# Designing a minibinder against an archaeal RNA 2',3'-cyclic phosphodiesterase

A phenylalanine on one of the target's strands sits within a site rich in arginine and lysine, and several binder side chains gather against its ring. The target is an archaeal RNA 2',3'-cyclic phosphodiesterase, possibly a single domain of it, and the binder has 70 residues. All structures and binding effects described here are predicted by a model, not measured in experiments.

Target sequence: MRMFIAIDIGEREEIVDIEKKLEKIQGKIKLVEPWNVHLTLKFLGETEEELIPKIKEVMEKSVENVSPFSCSLIGIGAFPSMNYVRVIWMGLEDKGETKHIAQRLEEGLEVHGFKRERRKFTPHITIARVKSIKEKQEMKEFLQEHANTSFGKVDVNSIVLKKSELRKEGPVYETLVEVKL

Starting binder: GYEELVEKIKENGVFSENMYEDVLELMKEKLSEKELEKFAEKAIEHGFAKKKPYDNPEDLVEDALDIANE

Backbone model:
């Protein structure tokens, strides 16, 4: 089964509100359901269920001496660019806690055969996927308006191991393990 | 084939290296070679560079199929 480790952000008024604004932009925009919004810490890939206990141990070590912490949700961006929008994401800022946990996960999981991510960890949250846009200028104005908007703070109290499954309607997620801070 | 095209997309920074095998498997399952070739061309054209790549292969492959059928 395909697995990944994440921080669940979940349904928040600020995310619901900005997604409602996105929905008004003419086009085909698939919003991420607010309860499914998350920050990915490490993608594991196809993984044997028998490894779950060892993955849990690494997750527990990754948050050792890390107390519950707060992150700021700030800014909206687009991938690959404002001129060709495929993914709309919300930025996340903290005092380095998510990067610290992600680094410990990389190190601890490598011992169990999981390839390391070599790119810089930059926390972000996918909030929408774009199928098509009728009014490109409308989308550009939205992105420019919200490039530095604050969407409040999120309290992080756990990290989770999730299963992902691709269905015809899109990815479906299930929590396999929760490790509290 | 698929391996050559997926490797080309990876080298252009479209997805994380640790996703290579999952992306290859899903691309073979969900896209034809022609669809994958069209996605690769679009990704290069629009500069799917090493900035804010897809976090998981499912999102990438779903978007690749959509792009290939624009």
């Amino acid at each position: 089964m395909r697995m990944f480790i994440a921080i669940d952000i979940g349904e928040r008024e600020e995310i619901v509100d900005i997604e409602k604004k996105l929905e008004k932009i003419q086009g085909k925009i698939k919003l991420v359901e607010p309860w499914n919004v998350h920050l990915t810490l490490k993608f594991l890939g196809e993984t044997e269920e028998e490894l779950i206990p060892k993955i849990k141990e690494v997750m527990e070590k990754s948050v050792e001496n890390v107390s519950p912490f707060s992150c700021s949700l700030i800014g909206i961006g687009a991938f690959p660019s404002m001129n060709y929008v495929r993914v709309i994401w919300m930025g996340l800022e903290d005092k380095g806690e998510t990067k610290h946990i992600a680094q410990r996960l990389e190190e601890g999981l490598e011992v169990h055969g999981f390839k390391r991510e070599r790119r810089k960890f930059t926390p972000h949250i996918t909030i929408a996927r774009v199928k098509s846009i009728k009014e490109k200028q409308e989308m550009k104005e939205f992105l420019q308006e919200h490039a530095n908007t604050s969407f409040g703070k999120v309290d992080v109290n756990s990290i989770v191991l999730k299963k992902s499954e691709l269905r015809k309607e899109g990815p479906v997620y299930e929590t396999l393990v929760e490790v509290k801070l | 084939g698929y391996e050559e095209l997926v490797e080309k997309i990876k080298e252009n920074g479209v997805f994380s290296e640790n996703m290579y095998e999952d992306v290859l498997e899903l691309m073979k399952e969900k896209l034809s070679e022609k669809e994958l070739e069209k996605f690769a061309e679009k990704a290069i054209e629009h500069g799917f560079a090493k900035k804010k790549p897809y976090d998981n292969p499912e999102d990438l492959v779903e978007d690749a199929l959509d792009i290939a059928n624009e």

Each design mutates the binder and is compared with the parent sequence, the best so far. A mutation is carried forward only if it ranks better.

## Asn56Met

Problem: Binder Asn56, in a loop, packs against target Phe43. What does methionine do here?

Solution: The design ranks far worse, and the model cannot place it reliably. Although methionine could suit an aromatic neighbor, this loop may need a shorter, polar side chain.

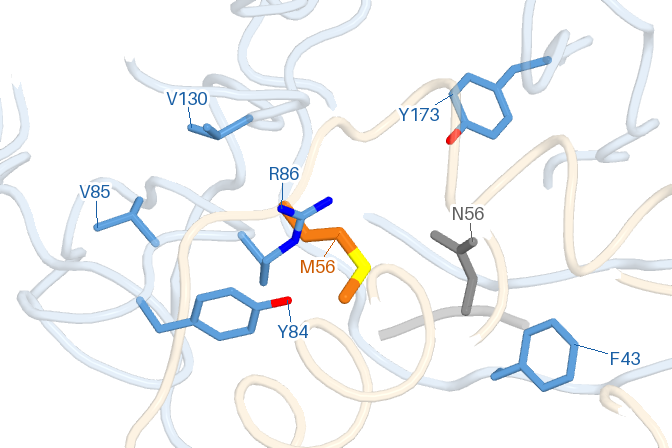
Asn56Met laid onto the parent's pose near target Phe43 and Tyr173, with the old side chain gray, the new one orange and target residues blue. The close-ups each come from a single predicted structure, whose polar contacts are dashed; the text counts only contacts that most of the models share.

## Glu70Asp

Problem: The binder's last residue, Glu70, hydrogen-bonds to target Tyr84 and forms a salt bridge with Arg86. How does a shorter acid fare?

Solution: Predicted binding is essentially unchanged. Asp70 makes no lasting contact with the target, so those particular bonds appear dispensable.

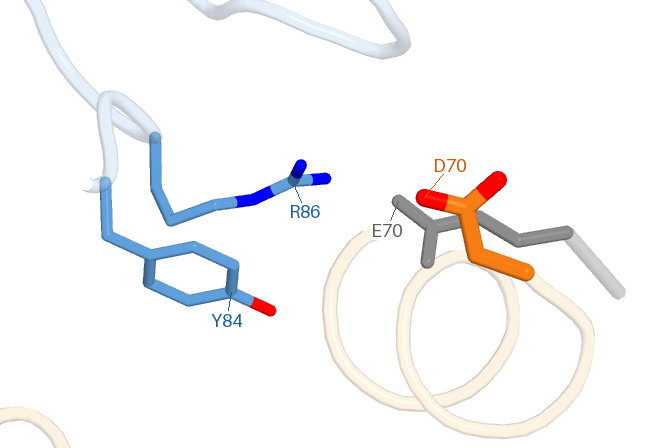
Glu70Asp beside target Tyr84 and Arg86.

## Asp63Ala

Problem: Asp63, in binder helix 4, packs against target Arg86 and forms a salt bridge with it. What follows from substituting alanine?

Solution: Predicted affinity is lower. Ala63 has no stable target contact, and losing the charge pair is the likely cost.

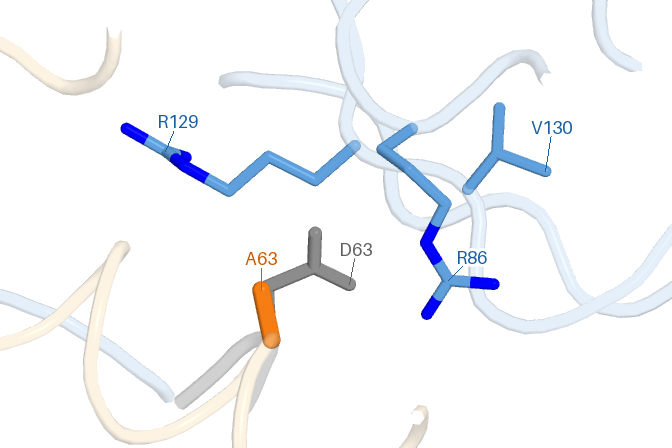
Asp63Ala near target Arg86, Arg129 and Val130.

## Glu62Asp

Problem: Glu62, also in helix 4, forms salt bridges with the target's Lys30, Arg129 and Lys131, and packs against Arg129. How does aspartate compare?

Solution: The design ranks about level with the parent. Asp62 keeps only the Lys131 bridge, while binder Glu17 and Asn18 gain contacts with target Lys115. The retained charge may suffice, or those gains may compensate.

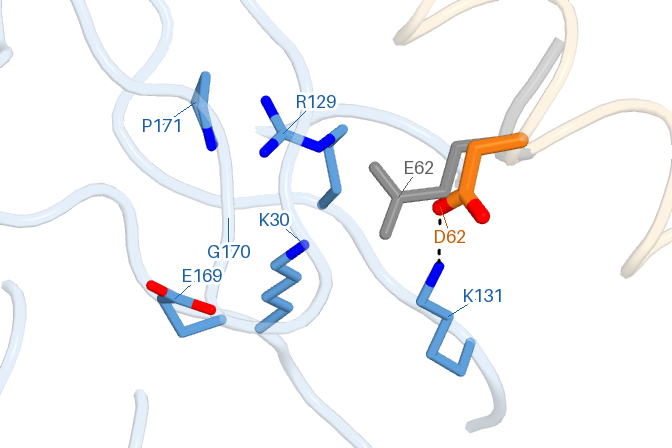
Glu62Asp among target Lys30, Arg129 and Lys131.

## Ile67Met

Problem: Ile67, in helix 4, packs against target Arg86. What is the effect of a more flexible hydrophobic side chain?

Solution: Predicted binding barely moves. Met67 reaches Tyr84 as well as Arg86, but binder Phe48 loses contact with Tyr84, suggesting an exchange of packing with no net gain.

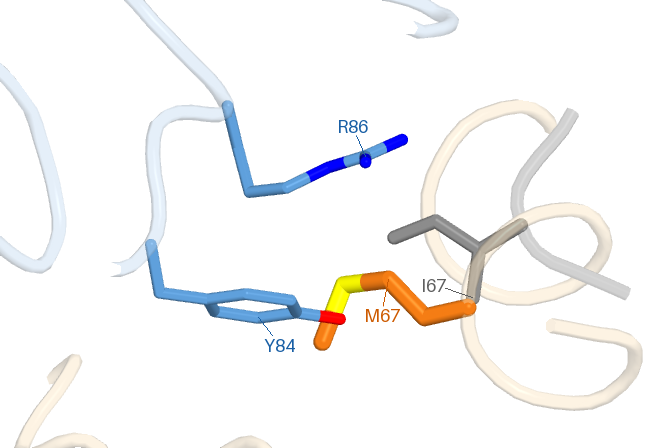
Ile67Met beside target Tyr84 and Arg86.

## Glu58Arg

Problem: Glu58, in helix 4, forms a salt bridge with target Arg2, hydrogen-bonds to Ser164, and packs against Arg2, Leu166 and Pro171. What happens when its charge is reversed?

Solution: Predicted binding is reduced. Arg58 retains only the Leu166 contact and is probably repelled by Arg2. Binder Asp22 picks up a salt bridge to Arg2, but that does not make up the loss.

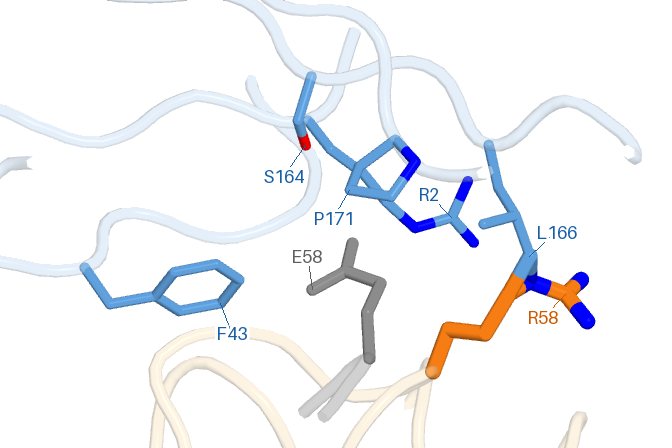
Glu58Arg near target Arg2, Ser164, Leu166 and Pro171.

## His46Arg

Problem: His46, in binder helix 3, packs against target Tyr84. How does arginine perform?

Solution: The ranking is about the same. Arg46 both packs against Tyr84 and hydrogen-bonds to it, so another flat, polar group seems an adequate substitute.

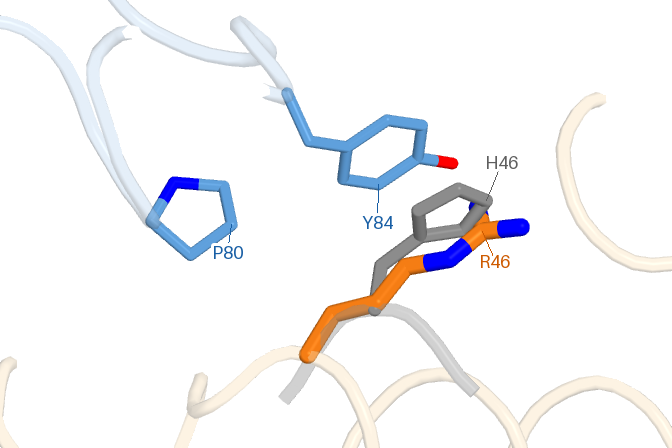
His46Arg beside target Pro80 and Tyr84.

## Lys30Arg

Problem: The binder's own Lys30, in helix 2, packs against target Leu166. What comes of exchanging one base for another?

Solution: Predicted affinity stays similar. Arg30 has no persistent target contact, suggesting that this position contributes little.

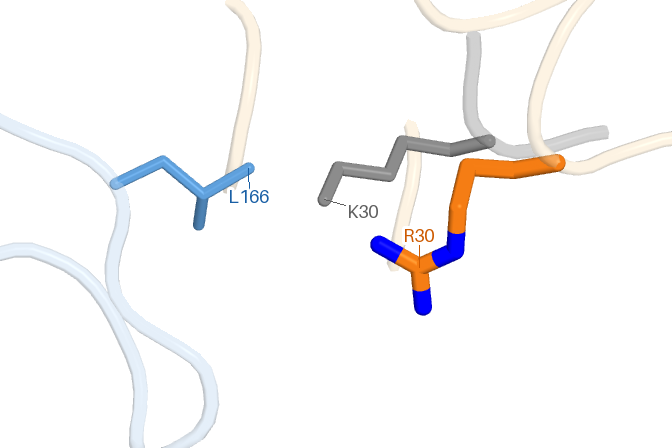
Binder Lys30Arg near target Leu166.

## Phe48Tyr

Problem: Binder Phe48, in a loop, rests against target Phe79, Pro80 and Tyr84. What does an added hydroxyl do?

Solution: It leaves predicted binding about unchanged. Tyr48 packs against the same residues, so the shared ring probably does the work.

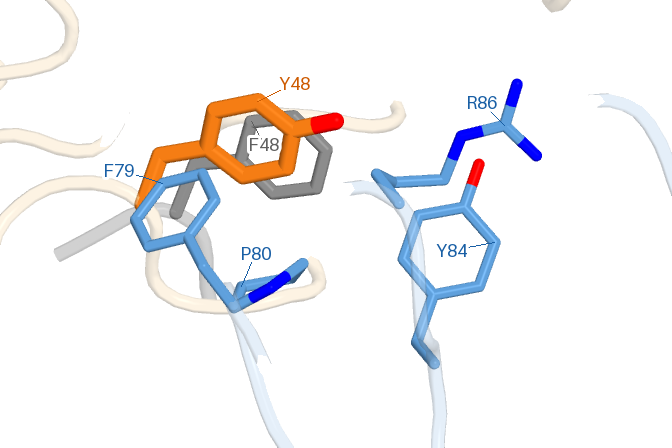
Phe48Tyr against target Phe79, Pro80 and Tyr84.

## Leu26Phe

Problem: Leu26, in binder helix 2, packs against target Arg2. How does an aromatic ring compare?

Solution: The design ranks alongside the parent. Phe26 still touches Arg2. Aromatic rings can interact favorably with arginine, but no advantage emerges here.

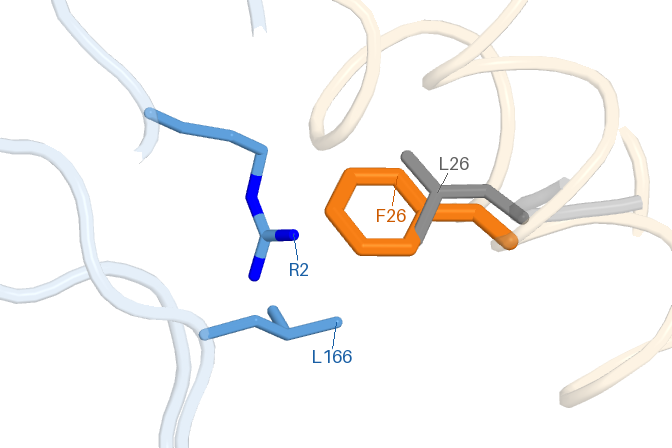
Leu26Phe near target Arg2 and Leu166.

## Glu70Leu

Problem: The parent retains Glu70, bonded to target Tyr84 and Arg86. What is the effect of leucine?

Solution: The design ranks far worse, with no dependable binding arrangement. Since aspartate is tolerated without those bonds, their loss alone is an unlikely explanation. Negative charge, or simply polarity, may matter near this basic surface.

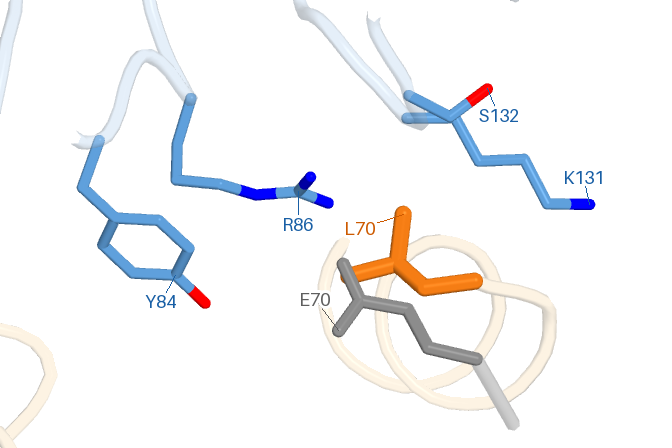
Glu70Leu near target Tyr84, Arg86 and Lys131.

## His46Leu

Problem: Binder His46 lies against target Tyr84. How does leucine fare?

Solution: Predicted binding is sharply reduced, and the binder's placement becomes uncertain. Histidine and arginine both offer flat groups capable of hydrogen bonding, and leucine's lack of these features may be responsible.

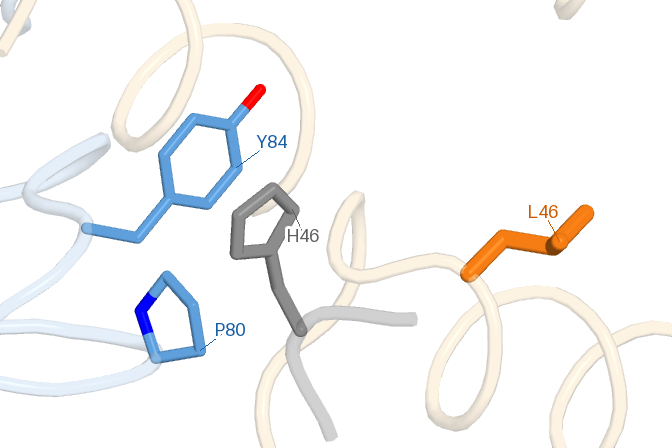
His46Leu laid onto the parent's pose beside target Pro80 and Tyr84.

## Leu26Ile

Problem: Binder Leu26 touches target Arg2. What happens with its isomer, isoleucine?

Solution: Predicted affinity hardly changes. Ile26 loses regular contact with the target, while binder Glu17 and Asn18 engage Lys115. Together with the phenylalanine result, this suggests a permissive position.

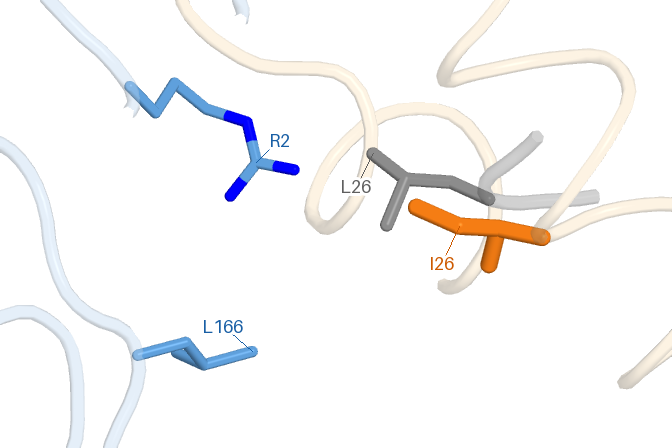
Leu26Ile near target Arg2 and Leu166.

## Asp55Ile

Problem: Binder Asp55, in a loop, packs against target Thr40 and hydrogen-bonds to His124. What does isoleucine do?

Solution: The design ranks far below the parent, and no reliable complex is predicted. Isoleucine cannot make that side-chain hydrogen bond, and its branched shape may also disturb the loop.

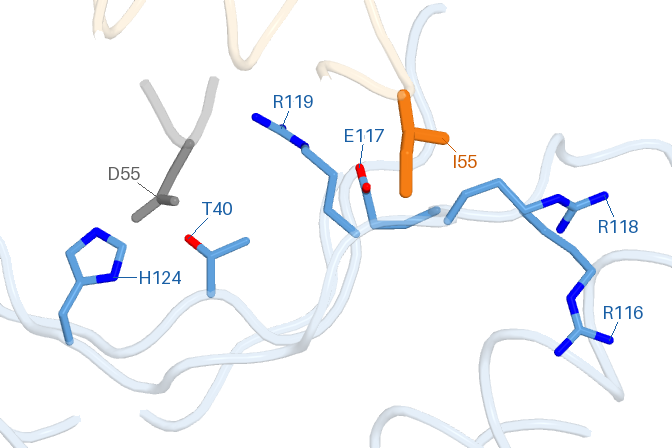
Asp55Ile laid onto the parent's pose near target Thr40 and His124.

## Ser16Asn

Problem: Ser16, in the loop before binder helix 2, hydrogen-bonds to target Glu117. How does asparagine compare?

Solution: There is no appreciable change in predicted binding. Asn16 packs against Glu117 without the hydrogen bond, which therefore seems nonessential.

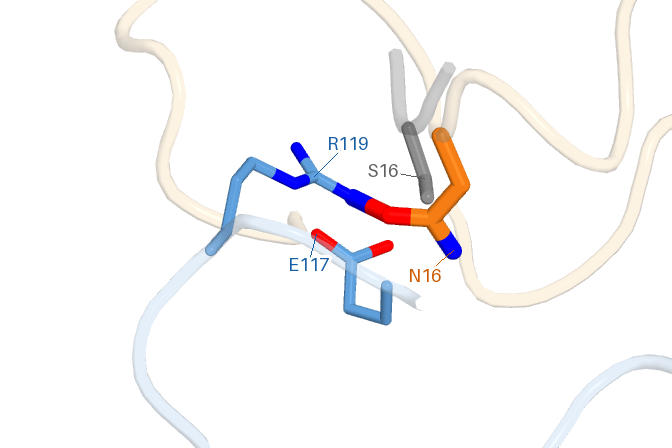
Ser16Asn near target Glu117 and Arg119.

## Lys52His

Problem: Binder Lys52, in a loop, packs against target Trp89. What is the effect of histidine?

Solution: Predicted binding is improved, and this design becomes the parent sequence. His52 packs against target Glu117 and Arg119 and hydrogen-bonds to Arg119. Elsewhere, binder Ser16 gains contact with Phe43 as Pro57 loses it. A largely neutral ring may suit this basic site better than lysine does.

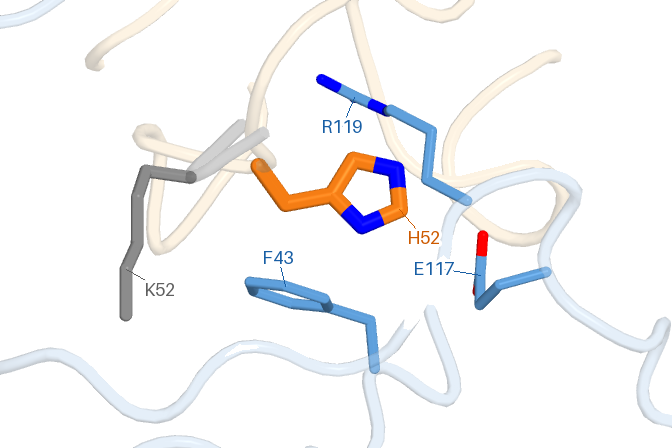
Lys52His near target Phe43, Glu117 and Arg119, with the old binder laid onto the new pose.

## Lys42Met

Problem: The binder's Lys42, in helix 3, only grazes target Tyr84. How does methionine perform in the parent carrying His52?

Solution: The design ranks about the same. Met42 is just as marginal a contact, so removing this charge appears to matter little.

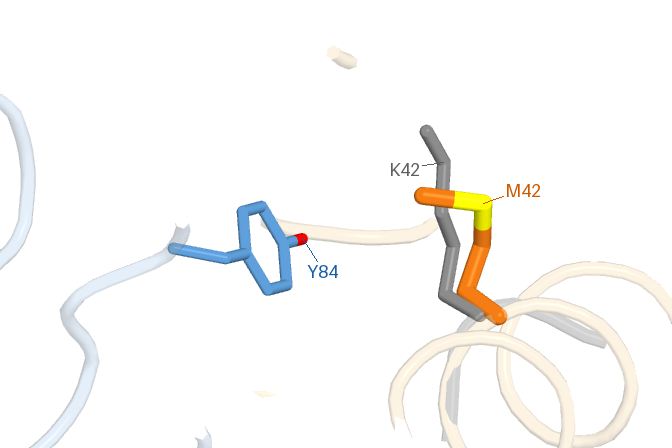
Binder Lys42Met near target Tyr84.

## Met19Gln

Problem: Met19, in binder helix 2, packs against target Phe43. What does a polar side chain of similar length do?

Solution: Predicted affinity is higher, and the mutation is kept. Gln19 still packs against Phe43. Binder Tyr54 gains packing against Val87, while Asp55 loses a hydrogen bond to Thr40. These contacts do not clearly explain the improvement.

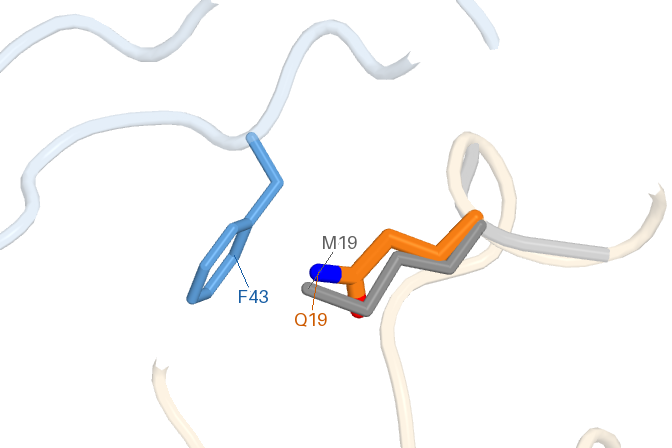
Met19Gln beside target Phe43.

## What this target wants from a binder

The best design is Met19Gln/Lys52His, which ranks far better than the start and has a confidently predicted interface.

Final binder: GYEELVEKIKENGVFSENQYEDVLELMKEKLSEKELEKFAEKAIEHGFAKKHPYDNPEDLVEDALDIANE

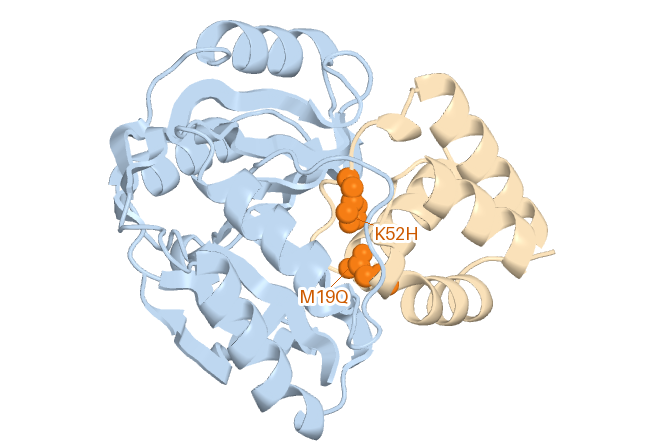
The final complex, with the target pale blue, the binder pale orange and the side chains that differ from the start shown as orange spheres.

The predictions favor an acidic face on binder helix 4. In the final model, Glu58 pairs with target Arg2, Asp63 with Arg86, and Asp59, Glu62 and Asp66 with the Arg129 and Lys131 patch. Charge reversal at position 58 and alanine at 63 both reduce predicted binding, whereas either acid serves at 62 and at the terminal position 70.

Around target Phe79, Pro80 and Tyr84, the models accept either phenylalanine or tyrosine at binder position 48, and histidine or arginine at 46. Binder Pro53 and Tyr54, though never mutated, add packing against Phe79 and Val87.

Against target Phe43, the predictions favor glutamine at binder position 19 and histidine at 52. In the final model His52 rests on this ring instead of Glu117 and Arg119, so its exact partners are uncertain. Nearby, binder Ser16, Glu17 and Asn18 engage the target loop containing Lys115 and Glu117. Binder positions 16, 26, 30, 42 and 67 tolerate the substitutions tried.

Above all, the predictions argue against the hydrophobic replacements tried at polar binder positions 46, 55, 56 and 70. Asn56 ends up hydrogen-bonded to target Tyr173, while Asp55 has no steady final contact and may matter for loop shape. The favored binder combines aromatic packing with polar loops and acids facing the target's basic residues.